# Design review: an antibody Fv against a DUF4258 domain-containing protein

Target, a DUF4258 domain-containing protein from Chlorobiaceae: MLILTRHCKEMLEQRNIVETLVYSAVEKPDKVENHDDGTRHYLKKIDNNNKWLRIIVNVQEDPNKAVTAFFDRRLRKKV

Starting Fv (each chain numbered sequentially, with H: for heavy, L: for light and no prefix for target residues): VH: EVQLVQSGAEVKKPGESLRISCKGSGYTFTSAYISWVRQMPGKGLEWMGRIDPDDSDTNYSPSFQGHVTLSADKSISTAYLQWSSLKASDTAIYYCARSESSDTYILQSWGQGTLVTVSS VL: DIQMTQSPSSLSASVGDRVTITCRASQSIEYYLNWYQQKPGKAPKLLIYAAEVLRSGVPSRFSGRLSGTDFTLTISSLQPEDFATYYCQQDDDLPFTFGQGTKVEIK

A model of the two together, with the target as the first chain:
Amino acid sequence: MLILTRHCKEMLEQRNIVETLVYSAVEKPDKVENHDDGTRHYLKKIDNNNKWLRIIVNVQEDPNKAVTAFFDRRLRKKV
Amino acid sequence: EVQLVQSGAEVKKPGESLRISCKGSGYTFTSAYISWVRQMPGKGLEWMGRIDPDDSDTNYSPSFQGHVTLSADKSISTAYLQWSSLKASDTAIYYCARSESSDTYILQSWGQGTLVTVSS
Amino acid sequence: DIQMTQSPSSLSASVGDRVTITCRASQSIEYYLNWYQQKPGKAPKLLIYAAEVLRSGVPSRFSGRLSGTDFTLTISSLQPEDFATYYCQQDDDLPFTFGQGTKVEIK
Repeated sequence: MLILTRHCKEMLEQRNIVETLVYSAVEKPDKVENHDDGTRHYLKKIDNNNKWLRIIVNVQEDPNKAVTAFFDRRLRKKV
Repeated sequence: EVQLVQSGAEVKKPGESLRISCKGSGYTFTSAYISWVRQMPGKGLEWMGRIDPDDSDTNYSPSFQGHVTLSADKSISTAYLQWSSLKASDTAIYYCARSESSDTYILQSWGQGTLVTVSS
Repeated sequence: DIQMTQSPSSLSASVGDRVTITCRASQSIEYYLNWYQQKPGKAPKLLIYAAEVLRSGVPSRFSGRLSGTDFTLTISSLQPEDFATYYCQQDDDLPFTFGQGTKVEIK
């Protein structure tokens, strides 16, 4: 179960990222990173532009809270 | 718990060789990059370069290219910073730091630092 | 190389003050900017990454914001334990350069 913080929703609007894309990427990610600060990063490749969406989720809270999301262009060089 | 443990302080003379180490534990060593950061006495932080311990792929800051060598031995979860010929200007604290992901360069975990003193 | 110009180089402030440190990139780096805190004799500690994401366990008085190529670290109410030097670092393109640092002294 995932909720988006107010900050995350503001960032999605600024970055033109549709909220439904965030939920689908968390549900079915292409890569998951567990970070030692209590966050989990979900990565989803967006096929039509070879872009990678990164969603940063605080998993220390119940329900889990998406803190922010952005397109991470550096992943195109390695993944 | 993620830990990076560096080798102890070194006192050297100009022209001598040196290799210092950074041993990682608490994570899969080959899943993360190791960067090296220099801090000269009373100065700021300088990114020196990084190594992917999985395949030994390296990138160096132009300021350090040709002056130092980065390497790793993944069988013992250890990264190395090496000089073939030290200079007095190499006197500094050297930190290793790791990223959580092979695709990000956020320095989330840091070693305690290794003081290298080079004097005639 | 991407140059990171950090200001001020030092400041003195009283406990409870709002402190703002600025870092300017020489070119667009989007949100690929990290903030570190270093106390004397200690290794640096990551505070903020992706310009705005507060690392878990870092006090909420710390915040990061960006506008174009200008990045700010704000401490909303300075505490005695915030005496340290603060560094920004870009991680957009190699080499991943640091700012020169800002020393914060408590008066």

All structures and outcomes below were predicted computationally, and none was measured.

## 1. L:Arg55 and L:Ser56

Mutating L:Arg55 to Asn and L:Ser56 to Glu was predicted to be damaging. The pair made CDR-L2 more negative, but neither this design nor the start could be placed reliably on the target, so contacts offered no explanation. The starting Fv remained the baseline.

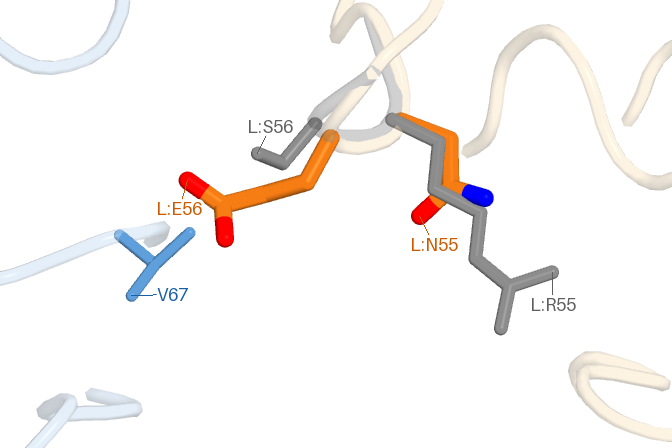
L:Arg55 to Asn and L:Ser56 to Glu with target Val67, the old binder overlaid on the new pose (old side chains gray, new ones orange, target residues blue). Throughout, dashed lines are the polar contacts of just the one model drawn; the description keeps to bonds found in a majority of the models.

## 2. L:Glu30

With L:Glu30 changed to Gln, the design was expected to be a weaker binder and was dropped. The mutation removed a negative charge while preserving size, suggesting that the charge mattered, although neither version had a dependable binding mode.

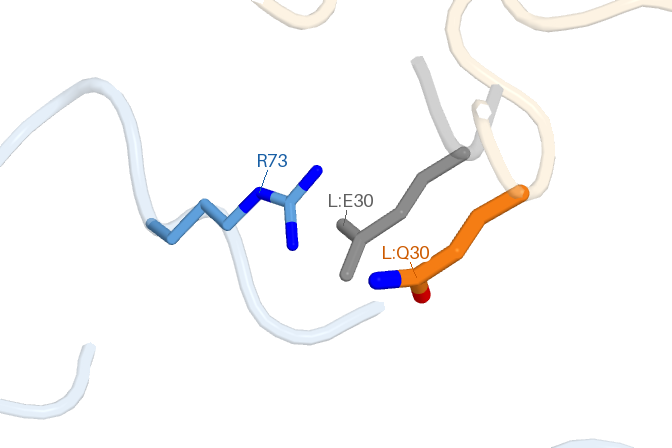
L:Glu30 to Gln, with target Arg73.

## 3. H:Tyr105 and L:Tyr32

H:Tyr105 to Phe and L:Tyr32 to Phe were together predicted to be advantageous and became the baseline. A credible binding mode emerged, with L:Phe32 against Phe70, Asp72, Arg73 and Arg74, and H:Phe105 grazing Lys78. Removing the hydroxyls may have made the rings easier to bury, but neither mutation was tested alone.

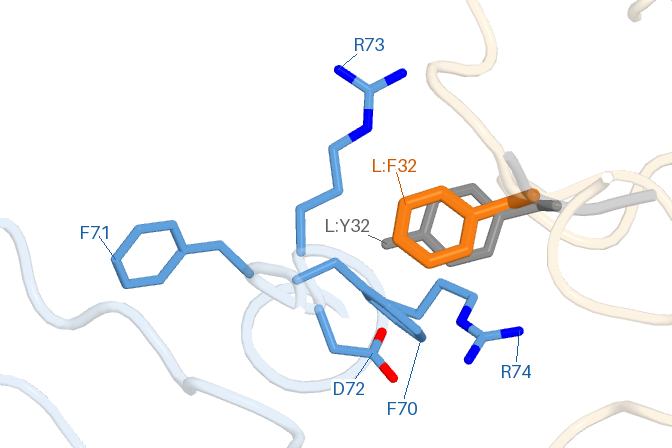
L:Tyr32 to Phe, with the target stretch from Phe70 to Arg74.

## 4. H:Ser101 and L:Phe32

The design combining H:Ser101 to Tyr with L:Phe32 to Leu was expected to be a much weaker binder and was discarded. H:Ser101 had hydrogen-bonded to Glu33, and L:Phe32 had rested on the patch around Phe70. The mutant had no reliable placement. Tyrosine may have been too bulky beside Glu33, though this pair could not establish that.

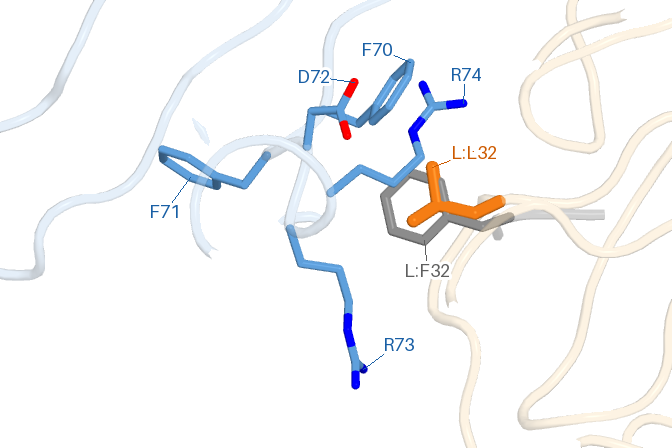
L:Phe32 to Leu, with target residues Phe70 to Arg74.

## 5. L:Asp91 and L:Asp92

L:Asp91 to Phe with L:Asp92 to Arg was predicted to be severely damaging, and the baseline stood. These CDR-L3 acids had formed salt bridges, L:Asp91 with Arg74 and L:Asp92 with Arg73 and Lys77. Removing them and facing that basic patch with an arginine plausibly explained why the binding mode became uncertain.

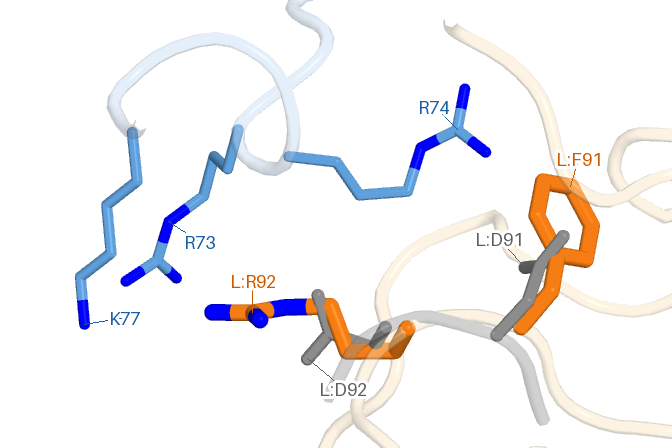
L:Asp91 to Phe and L:Asp92 to Arg, with target Arg73, Arg74 and Lys77.

## 6. H:Tyr33 and L:Tyr49

Changing H:Tyr33 to Phe and L:Tyr49 to Trp gave what was expected to be a far weaker binder. H:Tyr33 had only brushed Lys78, whereas framework residue L:Tyr49 had hydrogen-bonded to His41 and leaned on Ile56. A poorly fitting indole was the likelier cause, but no trustworthy complex remained to show it. Neither mutation was kept.

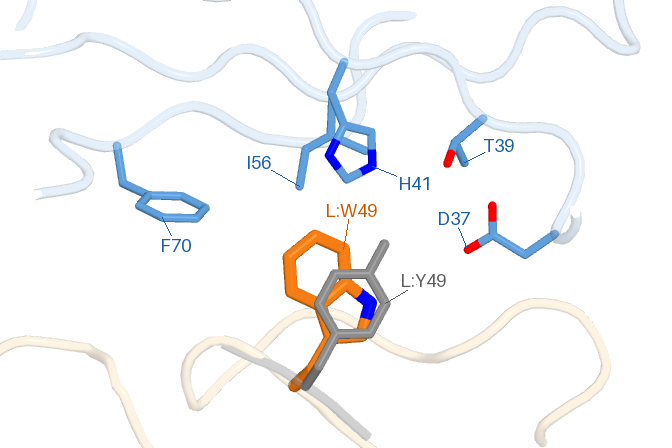
L:Tyr49 to Trp, with target Asp37, Thr39, His41, Ile56 and Phe70.

## 7. L:Phe32 and L:Asp92

Reverting L:Phe32 to Tyr while mutating L:Asp92 to Glu was predicted to be damaging, so both were dropped. The design no longer docked convincingly. The restored hydroxyl may have suited the Phe70 patch poorly, or the longer acid may have misaligned the salt bridges to Arg73 and Lys77.

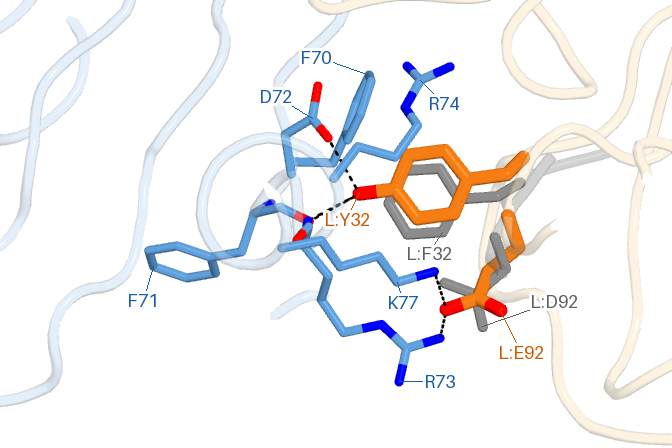
L:Phe32 to Tyr and L:Asp92 to Glu, with target residues Phe70 to Arg74 and Lys77.

## 8. H:Ser102 and L:Asp93

H:Ser102 to Gly plus L:Asp93 to Glu was predicted to be highly damaging and was set aside. H:Ser102 had made a backbone hydrogen bond to Lys78, and L:Asp93 had scarcely reached Lys77. Glycine may have loosened CDR-H3, but these modest contacts did not readily explain the loss of a defined binding mode.

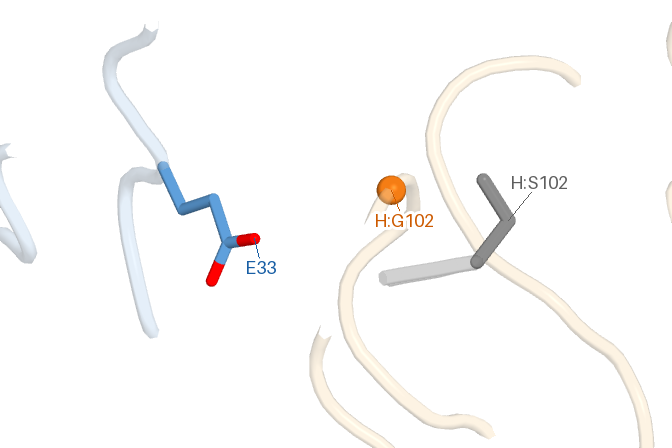
H:Ser102 to Gly, with target Glu33.

## 9. L:Tyr31

The design carrying L:Tyr31 to Val was expected to be a stronger binder and became the baseline. Tyrosine had touched Arg15 and Phe70 and hydrogen-bonded to the Phe71 backbone. Valine kept only Phe70, and L:Phe32 lost Arg73. However, L:Glu52 gained a hydrogen bond to His7 and L:Val53 met Ile56, suggesting that the smaller side chain let CDR-L2 settle closer.

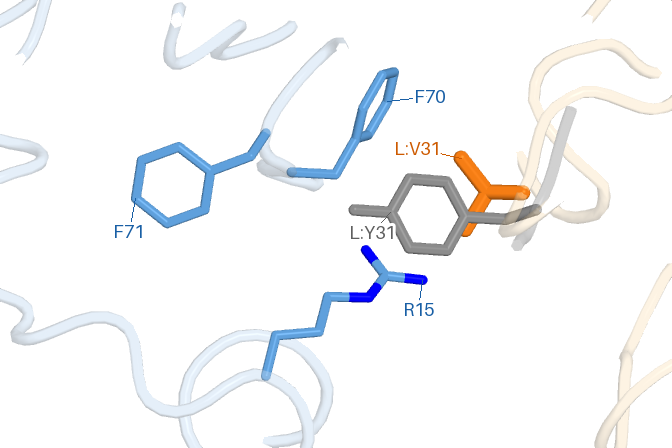
L:Tyr31 to Val, with target Arg15, Phe70 and Phe71.

## 10. L:Phe32

On its own, L:Phe32 to Leu was predicted to be tolerated, with essentially no change, and the baseline kept Phe. Leucine held Phe70 and Arg74 but not Asp72. Elsewhere, H:Thr104 reached Arg74 and H:Ser102 lost its backbone bond to Lys78. An aliphatic side chain apparently sufficed, pointing to H:Ser101 to Tyr as the problem in design 4, although the baseline had since changed.

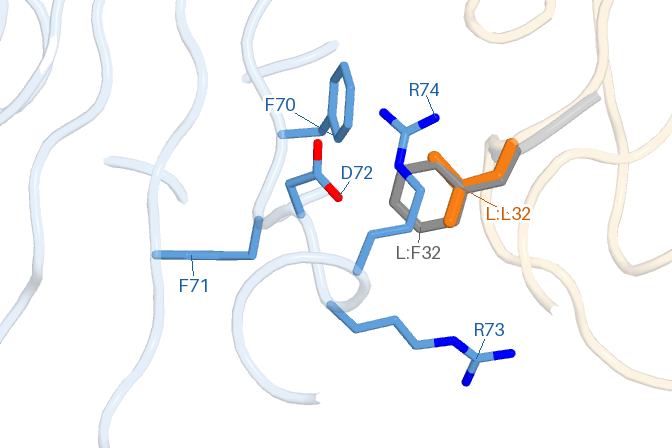
L:Phe32 to Leu, with target Phe70, Phe71, Asp72, Arg73 and Arg74.

## 11. H:Glu100, L:Phe32 and L:Tyr49

H:Glu100 to Trp, L:Phe32 to Ser and L:Tyr49 to Phe were jointly predicted to be damaging and were not adopted. Tryptophan lay along Glu33, Asn34 and His35, leaving Asp36. Serine hydrogen-bonded to Arg74 but gave up Phe70 and Asp72, while L:Phe49 still touched His41 without the hydrogen bond.

The L:Glu30 salt bridge to Arg73 also disappeared, as did hydrogen bonds from H:Ser102 to Lys78 and L:Ser56 to Asp37. These scattered losses probably outweighed the new contacts.

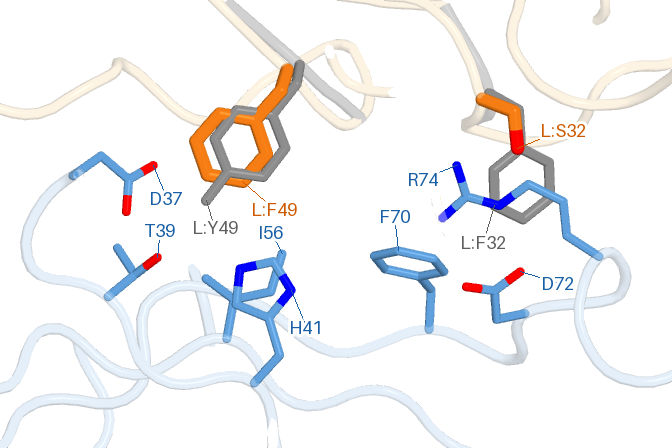
L:Tyr49 to Phe and L:Phe32 to Ser, with target residues including Asp37, His41, Ile56, Phe70 and Arg74.

## 12. L:Ile29

Mutating L:Ile29 to Phe was expected to yield a weaker binder, so isoleucine stayed. Both residues only skimmed Arg73, but close packing against that arginine shifted from L:Glu30 to L:Phe32. The larger ring may have acted indirectly by reshaping CDR-L1.

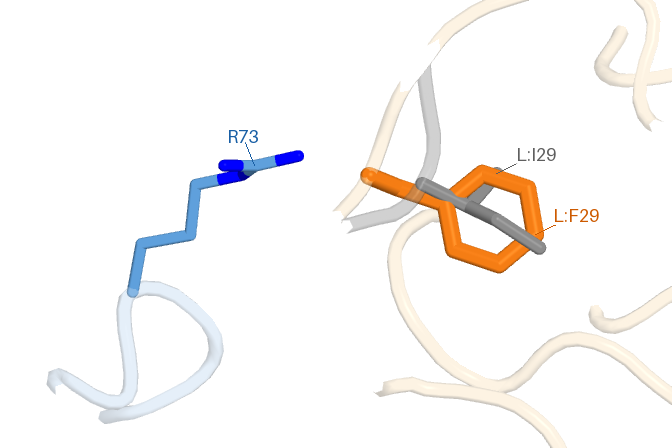
L:Ile29 to Phe, with target Arg73.

## 13. H:Tyr33 and L:Glu52

H:Tyr33 to Thr with L:Glu52 to Asp was predicted to be advantageous, and both were carried forward. Threonine gave up a marginal contact with Lys78. The shorter acid retained the hydrogen bond to His7 but lost Thr68, Met11 and the Arg15 salt bridge. Meanwhile, L:Arg55 formed a salt bridge with Asp36, which may have helped. The local contacts alone did not explain the gain.

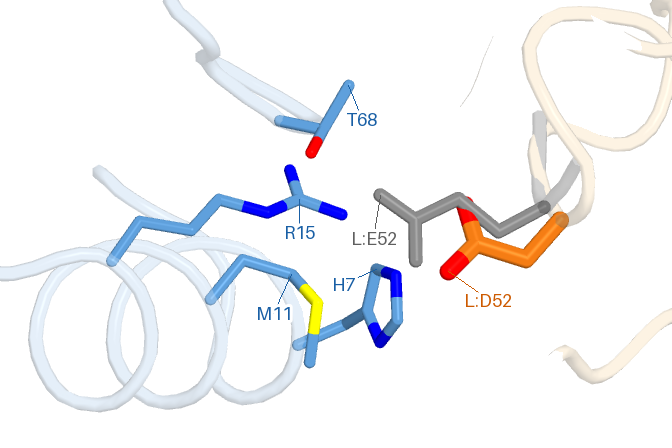
L:Glu52 to Asp, with target His7, Met11, Arg15 and Thr68.

## 14. H:Asp103 and H:Ile106

A stronger binder was expected from H:Asp103 to Leu and H:Ile106 to Ser, which entered the baseline. The aspartate had paired with Lys31 but sat near the like-charged Glu33. Leucine nestled against Lys31, Leu75 and Lys78, and its backbone hydrogen-bonded to Arg54.

H:Thr104 also gained contact with His35, H:Phe105 with Arg74 and L:Tyr49 with Ile56. Less repulsion and better packing plausibly repaid the lost salt bridge. Position H:106 had no lasting contact either way but could have affected loop shape.

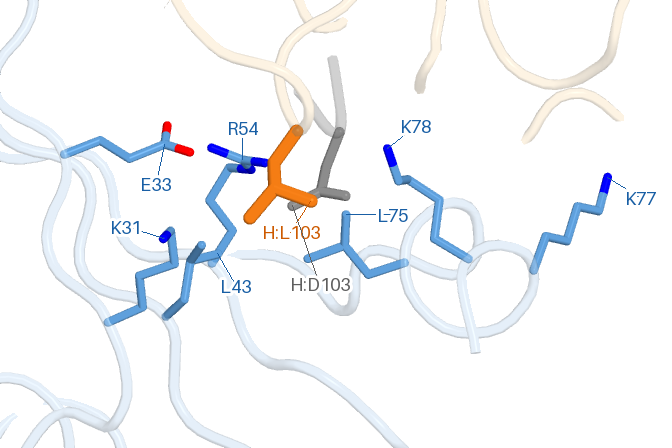
H:Asp103 to Leu, with target residues including Lys31, Glu33, Arg54, Leu75 and Lys78.

## 15. H:Asp52, H:Glu100 and H:Thr104

Together, H:Asp52 to Asn, H:Glu100 to Ala and H:Thr104 to Ser were predicted to be advantageous and were retained. Alanine stayed against His35, sacrificing a hydrogen bond to the Asp36 backbone but removing a negative charge beside that acid, possibly a net benefit. H:Ser104 touched His35 more lightly than threonine had, and position H:52 remained without steady contact. L:Asp92 regained its salt bridge and backbone hydrogen bond to Lys77.

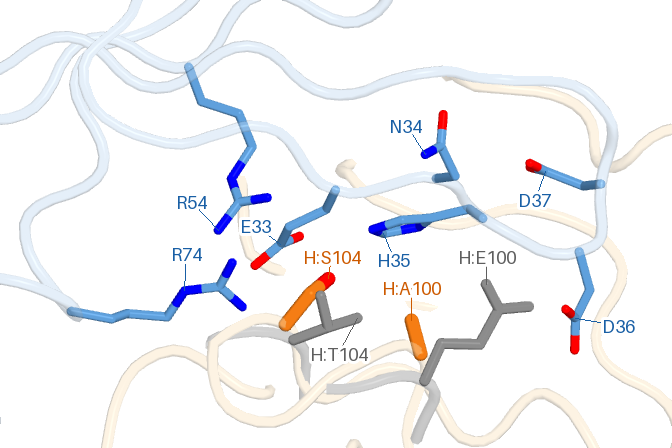
H:Glu100 to Ala and H:Thr104 to Ser, with target residues Glu33 to Asp37, Arg54 and Arg74.

## 16. H:Ser102 and H:Gln108

With H:Ser102 changed to Leu and H:Gln108 to Ser, the design was expected to be a stronger binder and became the baseline. Neither residue at H:102 engaged the target steadily, and H:108 went from grazing His35 and Asp36 to grazing only Asp36. The benefit seemed indirect: L:Leu94 and L:Phe96 closed onto Val79, and the L:Arg55 salt bridge to Asp36, which had lapsed, returned.

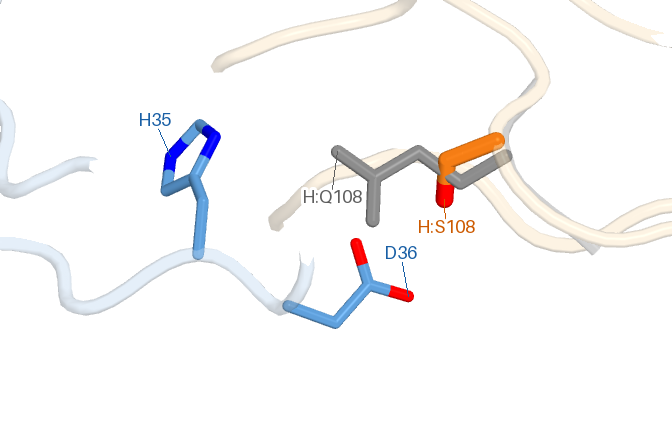
H:Gln108 to Ser, with target His35 and Asp36.

## 17. H:Ser104 and L:Val31

H:Ser104 to Arg, combined with reverting L:Val31 to Tyr, was predicted to be severely damaging and was rejected. Where serine had made only glancing contacts, arginine pressed a positive charge against Arg54. H:Leu103 lost its Lys31 contact and backbone bond to Arg54, and L:Ser28 lost its backbone bond to Arg73.

Tyrosine regained Arg15, which also paired with L:Asp52, but such gains did not compensate. Repulsion probably contributed, as may the tyrosine already disfavored in design 9.

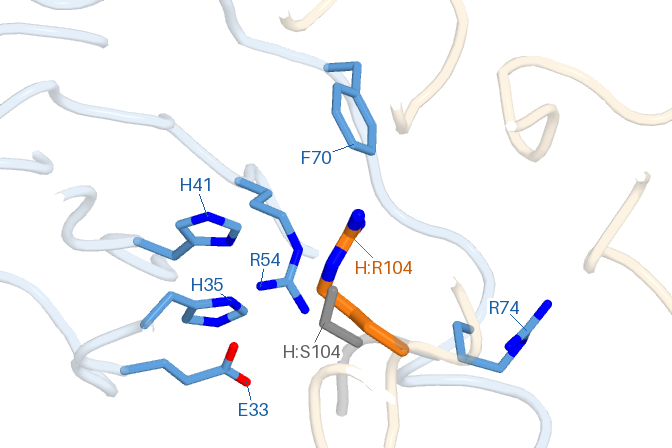
H:Ser104 to Arg, with target Glu33, His35, His41, Arg54, Phe70 and Arg74.

## The final design and what the predictions favored

Design 16 was the best overall, with a confidently modelled interface, and was expected to be a far stronger binder than the start.

Final sequence: VH: EVQLVQSGAEVKKPGESLRISCKGSGYTFTSATISWVRQMPGKGLEWMGRINPDDSDTNYSPSFQGHVTLSADKSISTAYLQWSSLKASDTAIYYCARSASLLSFSLSSWGQGTLVTVSS VL: DIQMTQSPSSLSASVGDRVTITCRASQSIEVFLNWYQQKPGKAPKLLIYAADVLRSGVPSRFSGRLSGTDFTLTISSLQPEDFATYYCQQDDDLPFTFGQGTKVEIK

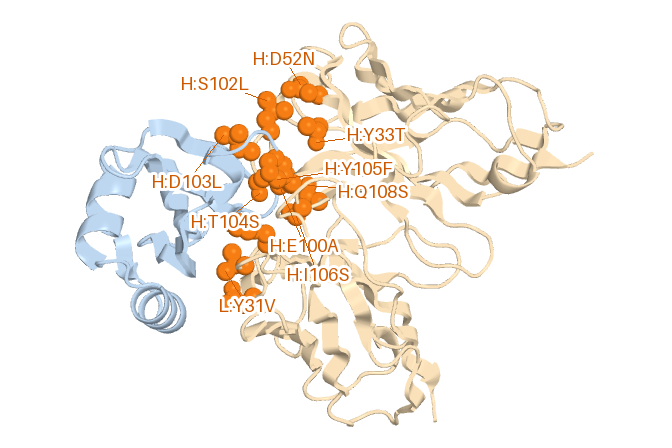
The whole final complex, with the target pale blue, the binder pale orange and side chains that differ from the start as orange spheres.

The predictions favored light-chain acids facing the target's basic stretch: L:Glu30 at Arg73, L:Asp91 at Arg74, and L:Asp92 at Arg73 and Lys77. Phe70 suited nonpolar partners, namely compact L:Val31, L:Ala50 and either Phe or Leu at L:32. Further hydrophobic contact came from H:Leu103 against Lys31 and Leu75, and from H:Phe105, L:Leu94 and L:Phe96 around Val79.

The target's acidic stretch was best met by neutral or basic residues, with small H:Ser101 bonding to Glu33, H:Arg98 and L:Arg55 pairing with Asp36, and L:Tyr49 bonding to Asp37. Elsewhere, L:Asp52 supplied a hydrogen bond to His7.

The predictions argued against acids at H:100 and H:103, arginine at H:104 or L:92, and loss of the light-chain acids facing Arg73 and Arg74. They also disfavored large rings at L:29, L:31 and H:101, Trp at L:49, and hydroxyl-bearing residues at L:32. Of these warnings, only those at L:29, L:30 and L:31 rested on single mutations, and the rest were inferred from combinations.